Biochemist: This site on an ArsC family protein from Bacteriovoracales mixes nonpolar side chains, exposed backbone and charges of both signs. How does a nanobody cover such a surface while satisfying the polar groups it takes away from water?

The target is: MYTMYGIKNCDTVKKAMKELESKNIAFDFFDFKKEVPSKEKILEWKKAMGEWPVNTKGRTYKIIKDDFEAATDAGKITLITENLSAVKRPILEKKGKVVCFGFDKTVYGEL

The starting nanobody, numbered sequentially along its chain, is: DVQLVESGGGLVQPGGSLRLSCAASESIAGIANLAWYRQGPGEQRELVAVIYNDGRTIYADSVKGRFTISRDNAKNMVYLLMSNLRPEDTAVYYCNRQGGDPWGQGTQVTVSS

The two are predicted to dock like this:
Amino acid sequence: MYTMYGIKNCDTVKKAMKELESKNIAFDFFDFKKEVPSKEKILEWKKAMGEWPVNTKGRTYKIIKDDFEAATDAGKITLITENLSAVKRPILEKKGKVVCFGFDKTVYGEL
Amino acid sequence: DVQLVESGGGLVQPGGSLRLSCAASESIAGIANLAWYRQGPGEQRELVAVIYNDGRTIYADSVKGRFTISRDNAKNMVYLLMSNLRPEDTAVYYCNRQGGDPWGQGTQVTVSS
Repeated sequence: MYTMYGIKNCDTVKKAMKELESKNIAFDFFDFKKEVPSKEKILEWKKAMGEWPVNTKGRTYKIIKDDFEAATDAGKITLITENLSAVKRPILEKKGKVVCFGFDKTVYGEL
Repeated sequence: DVQLVESGGGLVQPGGSLRLSCAASESIAGIANLAWYRQGPGEQRELVAVIYNDGRTIYADSVKGRFTISRDNAKNMVYLLMSNLRPEDTAVYYCNRQGGDPWGQGTQVTVSS
């Protein structure tokens, strides 16, 4: 029912996984180190967030920032798929709808 | 990118009420999670309330029963109705997409006798 997207060794993602496990909530994990999310998924996240789903304060984004800002939408999707460490993570979905971007204790506590 | 601008803050006595407004530059109809946050002096920013597209809401324990978040997708507005305000509610209040990076200027709420 739940799907978490991210990188398992990221501290924020580990906190989120532990929160779900402590509540005995089953989830599938989509590992960016093993699979690349589809263009359609990235566009769904963009719509749901109202902005591209990138962490603009993160190191990876700062490296690609000038290219990203100058790119077309198609170019931005390519940059995201090539630089998945820039994606806000974790992303938690229930039945394909975003519940939470990043880890938020209040949101996760109410699951 | 949708820009979000907060307003409606002010000075209010304990027990008073305020309604904060958040105006979006574009449609919010597709944005899943809209939220109010606050940051008191010397404190970390904390989530106050979330509203989902389907109307479900989540509140921080410290404001449950006193604050109401709402969204008006037709007007591209998010609101926070604050009732029975306490001095500890004094903070700069921010509206954002839940998990968003860019933050607006916020709106100051001061609860003081």

Structural biologist: Every structure and outcome here is a computed view of the interface, not a laboratory measurement. Initially, the binder's CDR1 loop meets target Ala48 to Gly50 and Val99. CDR2 reaches target Val99 and the helix carrying Thr106, Val107 and Glu110, while CDR3 engages target Glu51, Lys88 and Phe101. Each variant is compared with the baseline, the best design so far.

Biochemist: Ile31→Tyr/Arg97→Tyr: keep or toss?

Structural biologist: Toss; predicted binding is far worse. In the baseline, binder Ile31 rests against target Met49 and Gly50, and binder Arg97 forms a salt bridge with target Glu51. The variant cannot be placed reliably. Lost charge pairing or added aromatic bulk could be responsible.

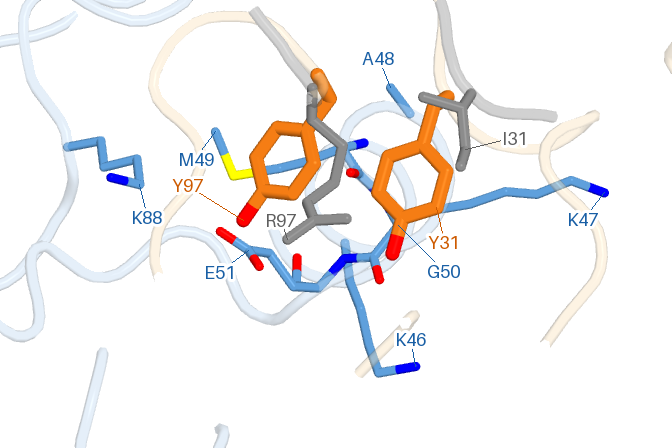
Ile31→Tyr/Arg97→Tyr is overlaid on the baseline pose near target Met49, Gly50 and Glu51, with old side chains gray, new ones orange and target residues blue. Only one of the repeated predictions is pictured each time, with dashes for its possible hydrogen bonds; the text follows the consensus of the predictions, so the two can differ.

Biochemist: Is binding enhanced by Tyr59→Leu/Gly99→Ile?

Structural biologist: No, it is predicted to be greatly diminished. Binder Tyr59 only grazes target Thr106, while the binder's Gly99 backbone hydrogen-bonds to target Lys88. No dependable arrangement emerges afterward. Branched isoleucine might distort CDR3, but its effect cannot be separated from losing the tyrosine.

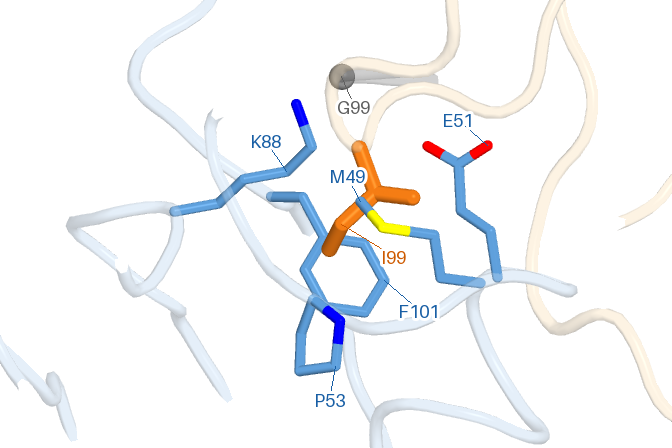
Gly99→Ile is overlaid on the baseline pose near target Lys88 and Phe101.

Biochemist: Does Ile58→Leu/Gly99→Ser strengthen or weaken the complex?

Structural biologist: It weakens the modelled complex sharply, leaving its geometry uncertain. Binder Ile58 normally lies against target Thr106, Val107 and Glu110. Leucine is similarly greasy but branches differently, so it may fit that helix poorly; alternatively, serine may disturb the backbone contact with target Lys88.

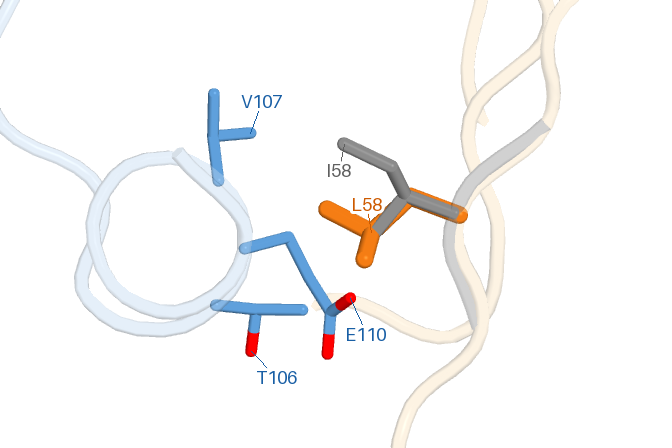
Ile58→Leu is overlaid on the baseline pose beside target Thr106, Val107 and Glu110.

Biochemist: True or false: Gln98→Phe/Pro102→His makes the nanobody a weaker binder.

Structural biologist: True, it is predicted to be much weaker. Binder Gln98 touches target Cys100 and hydrogen-bonds to the target's Phe101 backbone, whereas binder Pro102 hardly reaches target Glu51. The new contacts are unresolved; either replacement might be awkward for CDR3 to accommodate.

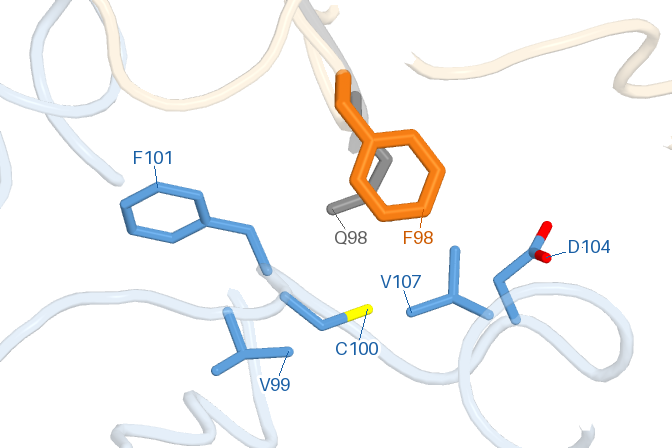
Gln98→Phe is shown near target Cys100, Phe101 and Val107.

Biochemist: Might Val50→Trp be expected to bind more poorly?

Structural biologist: Yes, far poorer binding is expected. Binder Val50 just brushes target Val107, and with tryptophan there is no convincing placement. A light contact need not mean spare room: the large indole probably crowds the target or neighboring binder residues.

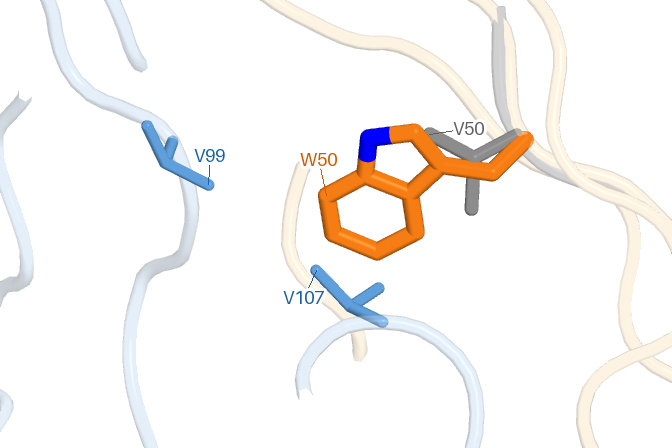
Val50→Trp is overlaid on the baseline pose near target Val99 and Val107.

Biochemist: Asn53→Asp/Arg97→Lys: keep or toss?

Structural biologist: Keep; predicted binding improves, and this becomes the baseline. Binder Asn53 has no consistent partner, but aspartate forms a salt bridge with the target's Lys97. The binder's own new Lys97 preserves arginine's contacts with target Met49 and Glu51, salt bridge included. Binder Leu47 also gains a backbone hydrogen bond to target Thr106. The added charge pair plausibly helps, though neither change is isolated.

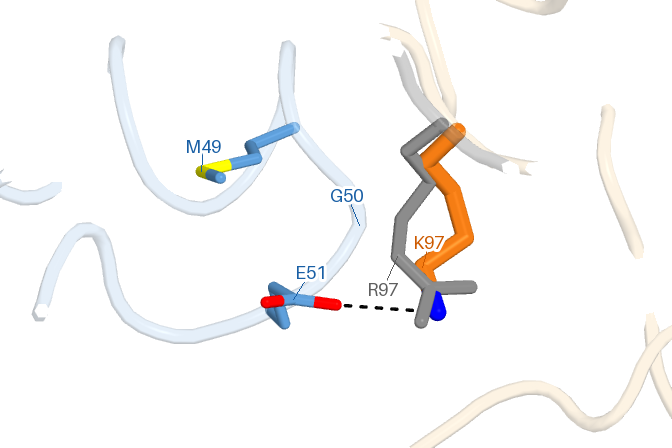
Arg97→Lys is shown beside target Met49, Gly50 and Glu51.

Biochemist: Is binding enhanced by Tyr59→His/Lys97→Trp?

Structural biologist: No, the prediction is much poorer, with no settled binding geometry. Binder Tyr59 only skims the target helix, but binder Lys97 pairs with target Glu51. Tryptophan cannot supply that positive charge, which is a plausible cause, although histidine may contribute.

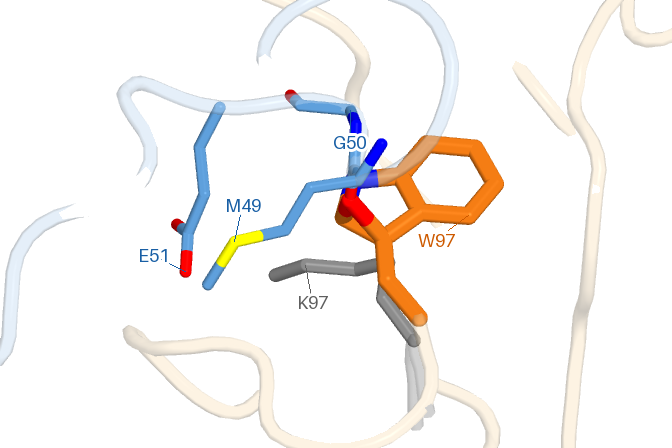
Lys97→Trp is shown beside target Met49, Gly50 and Glu51.

Biochemist: Does Gly30→Ala strengthen or weaken the complex?

Structural biologist: Neither; predicted binding is about the same, so the baseline retains glycine. The added methyl turns a glancing contact with target Lys47 into packing. Elsewhere, binder Asp1 meets target Glu51, while binder Leu47 loses its hydrogen bond to target Thr106. These shifts may offset each other.

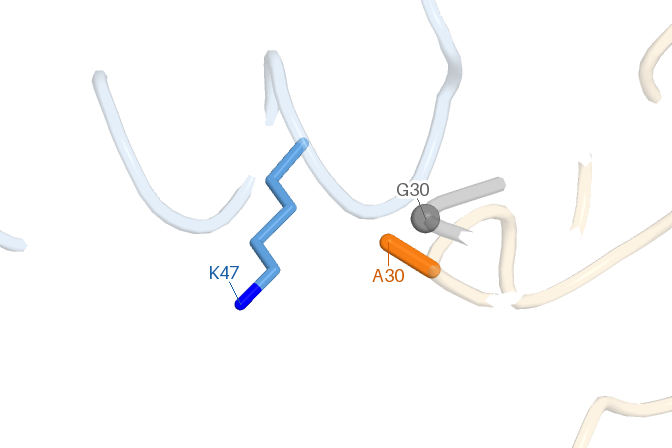
Gly30→Ala is shown next to target Lys47.

Biochemist: True or false: Ile31→Asp/Ala32→Glu weakens binding.

Structural biologist: True, and severely in the prediction. Binder Ile31 lies against target Gly50, and binder Ala32 nestles against target Ala48, their backbones hydrogen-bonded. The variant has no trustworthy pose. Burying carboxylates in such a close approach probably costs more in lost hydration than it returns.

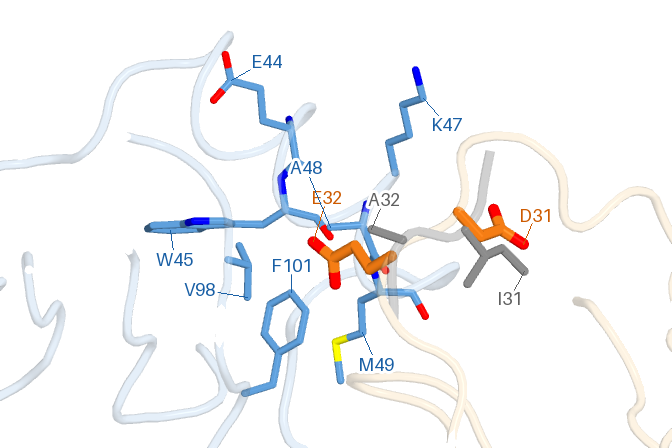
Ile31→Asp/Ala32→Glu is overlaid on the baseline pose near target Ala48, Met49 and Val98.

Biochemist: Might Asp101→Leu bind more poorly?

Structural biologist: Yes, much poorer binding is expected, and the docking becomes uncertain. Binder Asp101 forms a salt bridge with target Lys88, which leucine cannot replace. Because this change comes alone, it shows that the position matters, most likely through that charge pair.

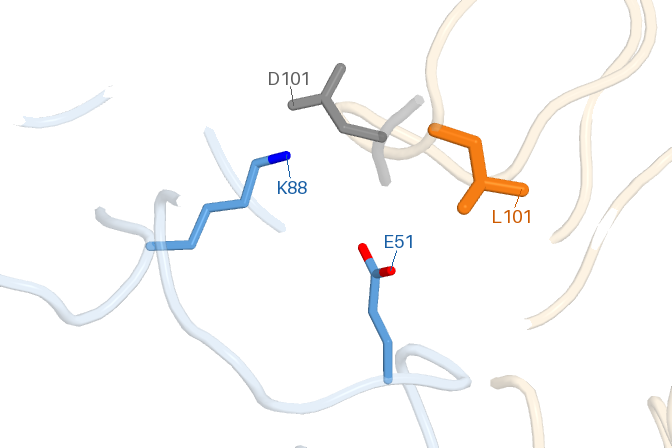
Asp101→Leu is shown with target Glu51 and Lys88.

Biochemist: Gln98→Leu/Gly99→Asn: keep or toss?

Structural biologist: Keep; computed binding improves, and both changes join the baseline. Binder Leu98 gives up glutamine's hydrogen bond to the target's Phe101 backbone and only brushes nearby nonpolar residues. Binder Asn99 takes over that bond while retaining the backbone bond to target Lys88, so glycine is not indispensable there.

Elsewhere, binder Val2 gains a backbone bond with target Gly50, and binder Asp1 and Ala32 settle against target Glu51 and Val98, respectively. Binder Leu47 and Tyr52 lose hydrogen bonds. The handover within CDR3 may explain the net gain, but neither change earns sole credit.

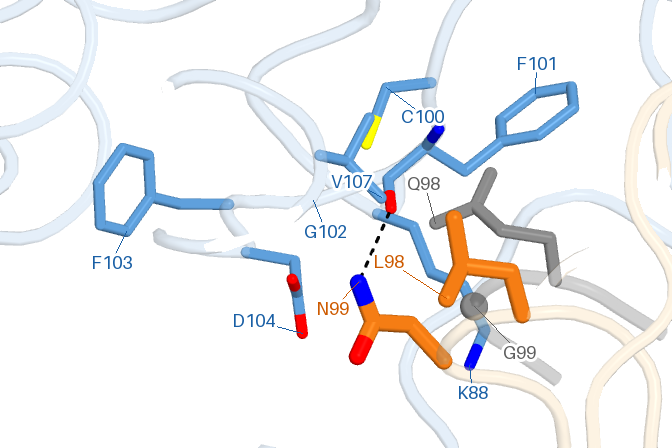
Gln98→Leu/Gly99→Asn is shown near target Lys88, Cys100, Phe101 and Val107.

Biochemist: Is binding enhanced by Ala32→Phe/Asn33→Arg?

Structural biologist: No, predicted binding falls steeply. Binder Ala32 fits against target Ala48 and Val98, and binder Asn33 hydrogen-bonds to the target's Val99 backbone. The replacements yield no reliable complex. Both are much larger, and arginine brings charge toward a nonpolar strand, so crowding or charge burial could be at fault.

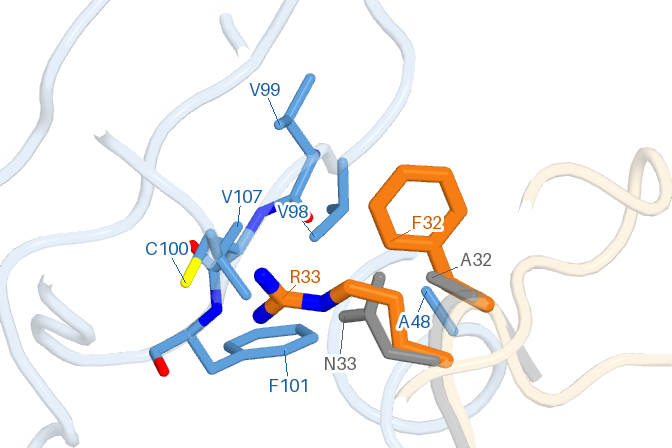
Ala32→Phe/Asn33→Arg is overlaid on the baseline pose near target Ala48, Val98, Val99 and Cys100.

Biochemist: Does Gly30→Pro/Asn33→Ser strengthen or weaken the complex?

Structural biologist: It greatly weakens the predicted complex, and the new contacts cannot be read. Binder Gly30 sits lightly by target Lys47 and Ala48, where proline could restrict the loop's shape. Serine is shorter than asparagine and may leave the space beside target Val99 underfilled. Either could matter.

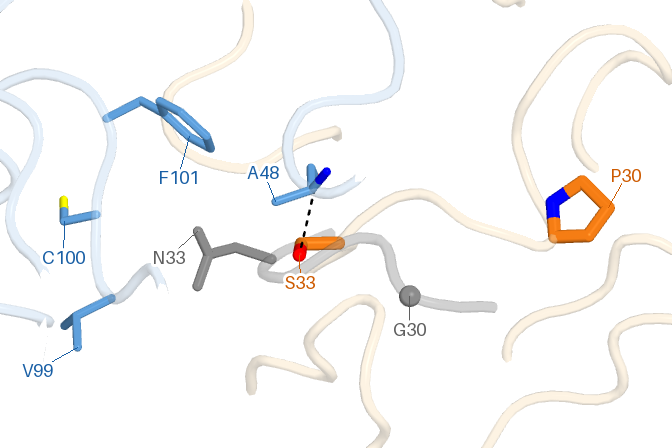
Gly30→Pro/Asn33→Ser is shown near target Ala48, Val99 and Cys100.

Biochemist: True or false: Arg56→Phe/Asn99→Gly makes a weaker binder.

Structural biologist: True, far weaker by prediction, with no clear pose. Binder Arg56 has no lasting target contact, while binder Asn99 bonds to the target's Phe101 backbone. Restoring glycine, now without binder Gln98, may leave that backbone unpartnered. An indirect effect of the new phenylalanine remains possible.

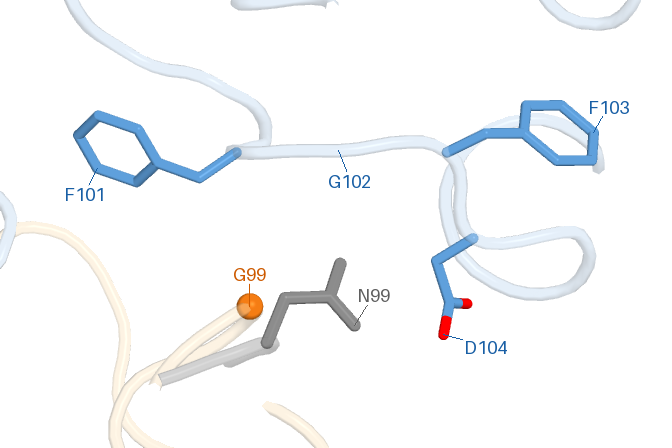
Asn99→Gly is shown beside target Phe101, Gly102, Phe103 and Asp104.

Biochemist: Might Gly100→Tyr/Asp101→Leu bind more poorly?

Structural biologist: Yes, a large loss is expected. Binder Gly100 makes only faint contacts, while binder Asp101 pairs with target Lys88 and bonds through its backbone to target Glu51. The variant's placement is unresolved. Leucine alone is already damaging in an earlier baseline, and tyrosine evidently offers no rescue.

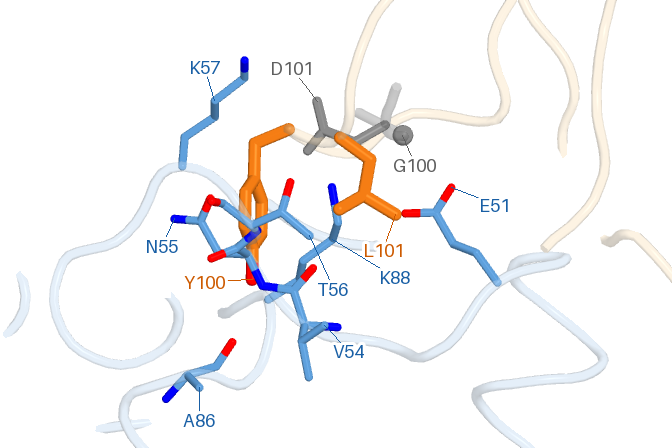
Gly100→Tyr/Asp101→Leu is overlaid on the baseline pose near target Glu51, Thr56 and Lys88.

Biochemist: Asn33→Leu: keep or toss?

Structural biologist: Keep; predicted binding improves greatly, making this the baseline. Binder residue 33 trades its hydrogen bond to the target's Val99 backbone for packing against target Val99 and Cys100. Binder Tyr52 regains its bond to that backbone, although binder Ala32 loses its packing with target Val98. This single change suggests that the spot suits a medium-sized hydrophobic residue, with a neighbor satisfying the backbone's polar needs.

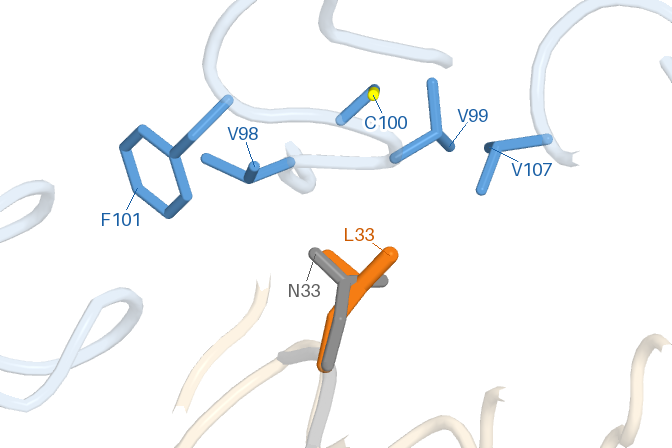
Asn33→Leu is shown beside target Val99, Cys100 and Val107.

Biochemist: Is binding enhanced by Ile58→Glu/Asp101→Ala?

Structural biologist: No, it is heavily diminished in the prediction, and no credible pose remains. Glutamate would put negative charge where isoleucine lies against target Val107 and Glu110. Alanine removes an acid uncomfortably near target Glu51, but also the salt bridge to target Lys88. Both changes could hurt.

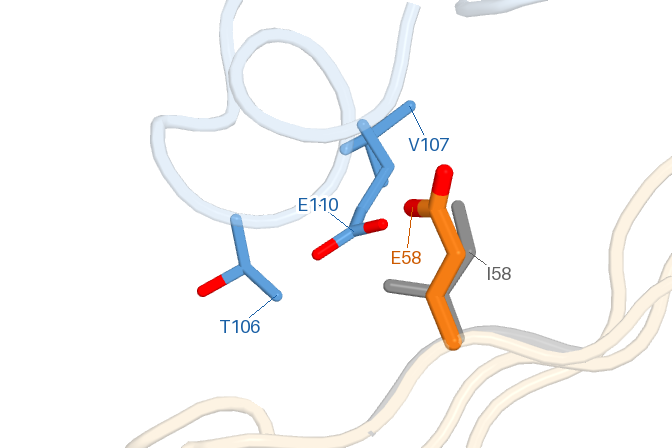
Ile58→Glu is overlaid on the baseline pose beside target Thr106, Val107 and Glu110.

Biochemist: Does Gly30→Lys/Ile58→Met strengthen or weaken the complex?

Structural biologist: It weakens the modelled complex, so the baseline stands. Lysine, like glycine, scarcely contacts target Lys47 and Ala48. Methionine keeps isoleucine's packing with target Val107 and Glu110 but loses Thr106, and binder Leu98 loses its baseline packing against target Val107. A looser fit along the helix seems plausible, though lysine's charge may also contribute.

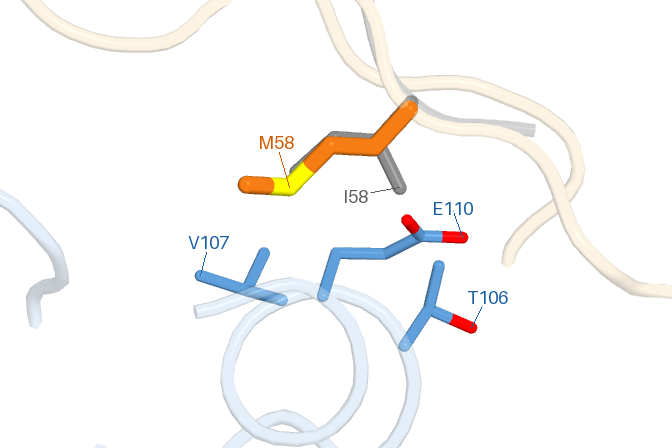
Ile58→Met is shown beside target Thr106, Val107 and Glu110.

Biochemist: Which design comes out best overall?

Structural biologist: The one carrying Asn33→Leu/Asn53→Asp/Arg97→Lys/Gln98→Leu/Gly99→Asn. It is predicted to bind far better than the starting nanobody, and its interface is modelled with confidence.

Its sequence is: DVQLVESGGGLVQPGGSLRLSCAASESIAGIALLAWYRQGPGEQRELVAVIYDDGRTIYADSVKGRFTISRDNAKNMVYLLMSNLRPEDTAVYYCNKLNGDPWGQGTQVTVSS

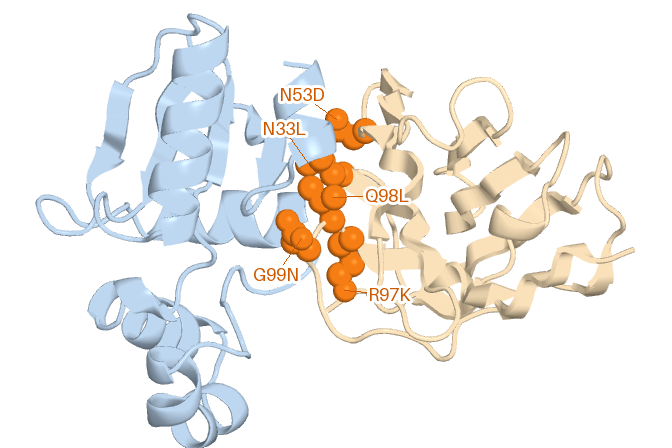
The whole final complex shows the target in pale blue and the binder in pale orange, with side chains that differ from the start as orange spheres.

Biochemist: What does this target want from a binder?

Structural biologist: The predictions favor well-fitted aliphatic side chains on the target's strand and helix: binder Leu33 against target Val99 and Cys100, binder Ile58 across target Thr106, Val107 and Glu110, and binder Leu98 against target Val107. They also favor partners for exposed backbone, with binder Val2, Ala32, Tyr52 and Asn99 hydrogen-bonding to target Gly50, Ala48, Val99 and Phe101, respectively.

Around these, the favored charges are complementary. Binder Asp101 opposite target Lys88 has the most direct support. Binder Lys97 pairs with target Glu51, and binder Lys64 with target Glu110. Binder Asp53 is less certain, since its salt bridge is not among the final design's contacts.

The predictions argue against tryptophan at binder position 50 and against removing the acid at 101. More tentatively, because those changes come in pairs, they discourage aromatics at 97, bulky or acidic residues at 31 and 32, and replacing Ile58.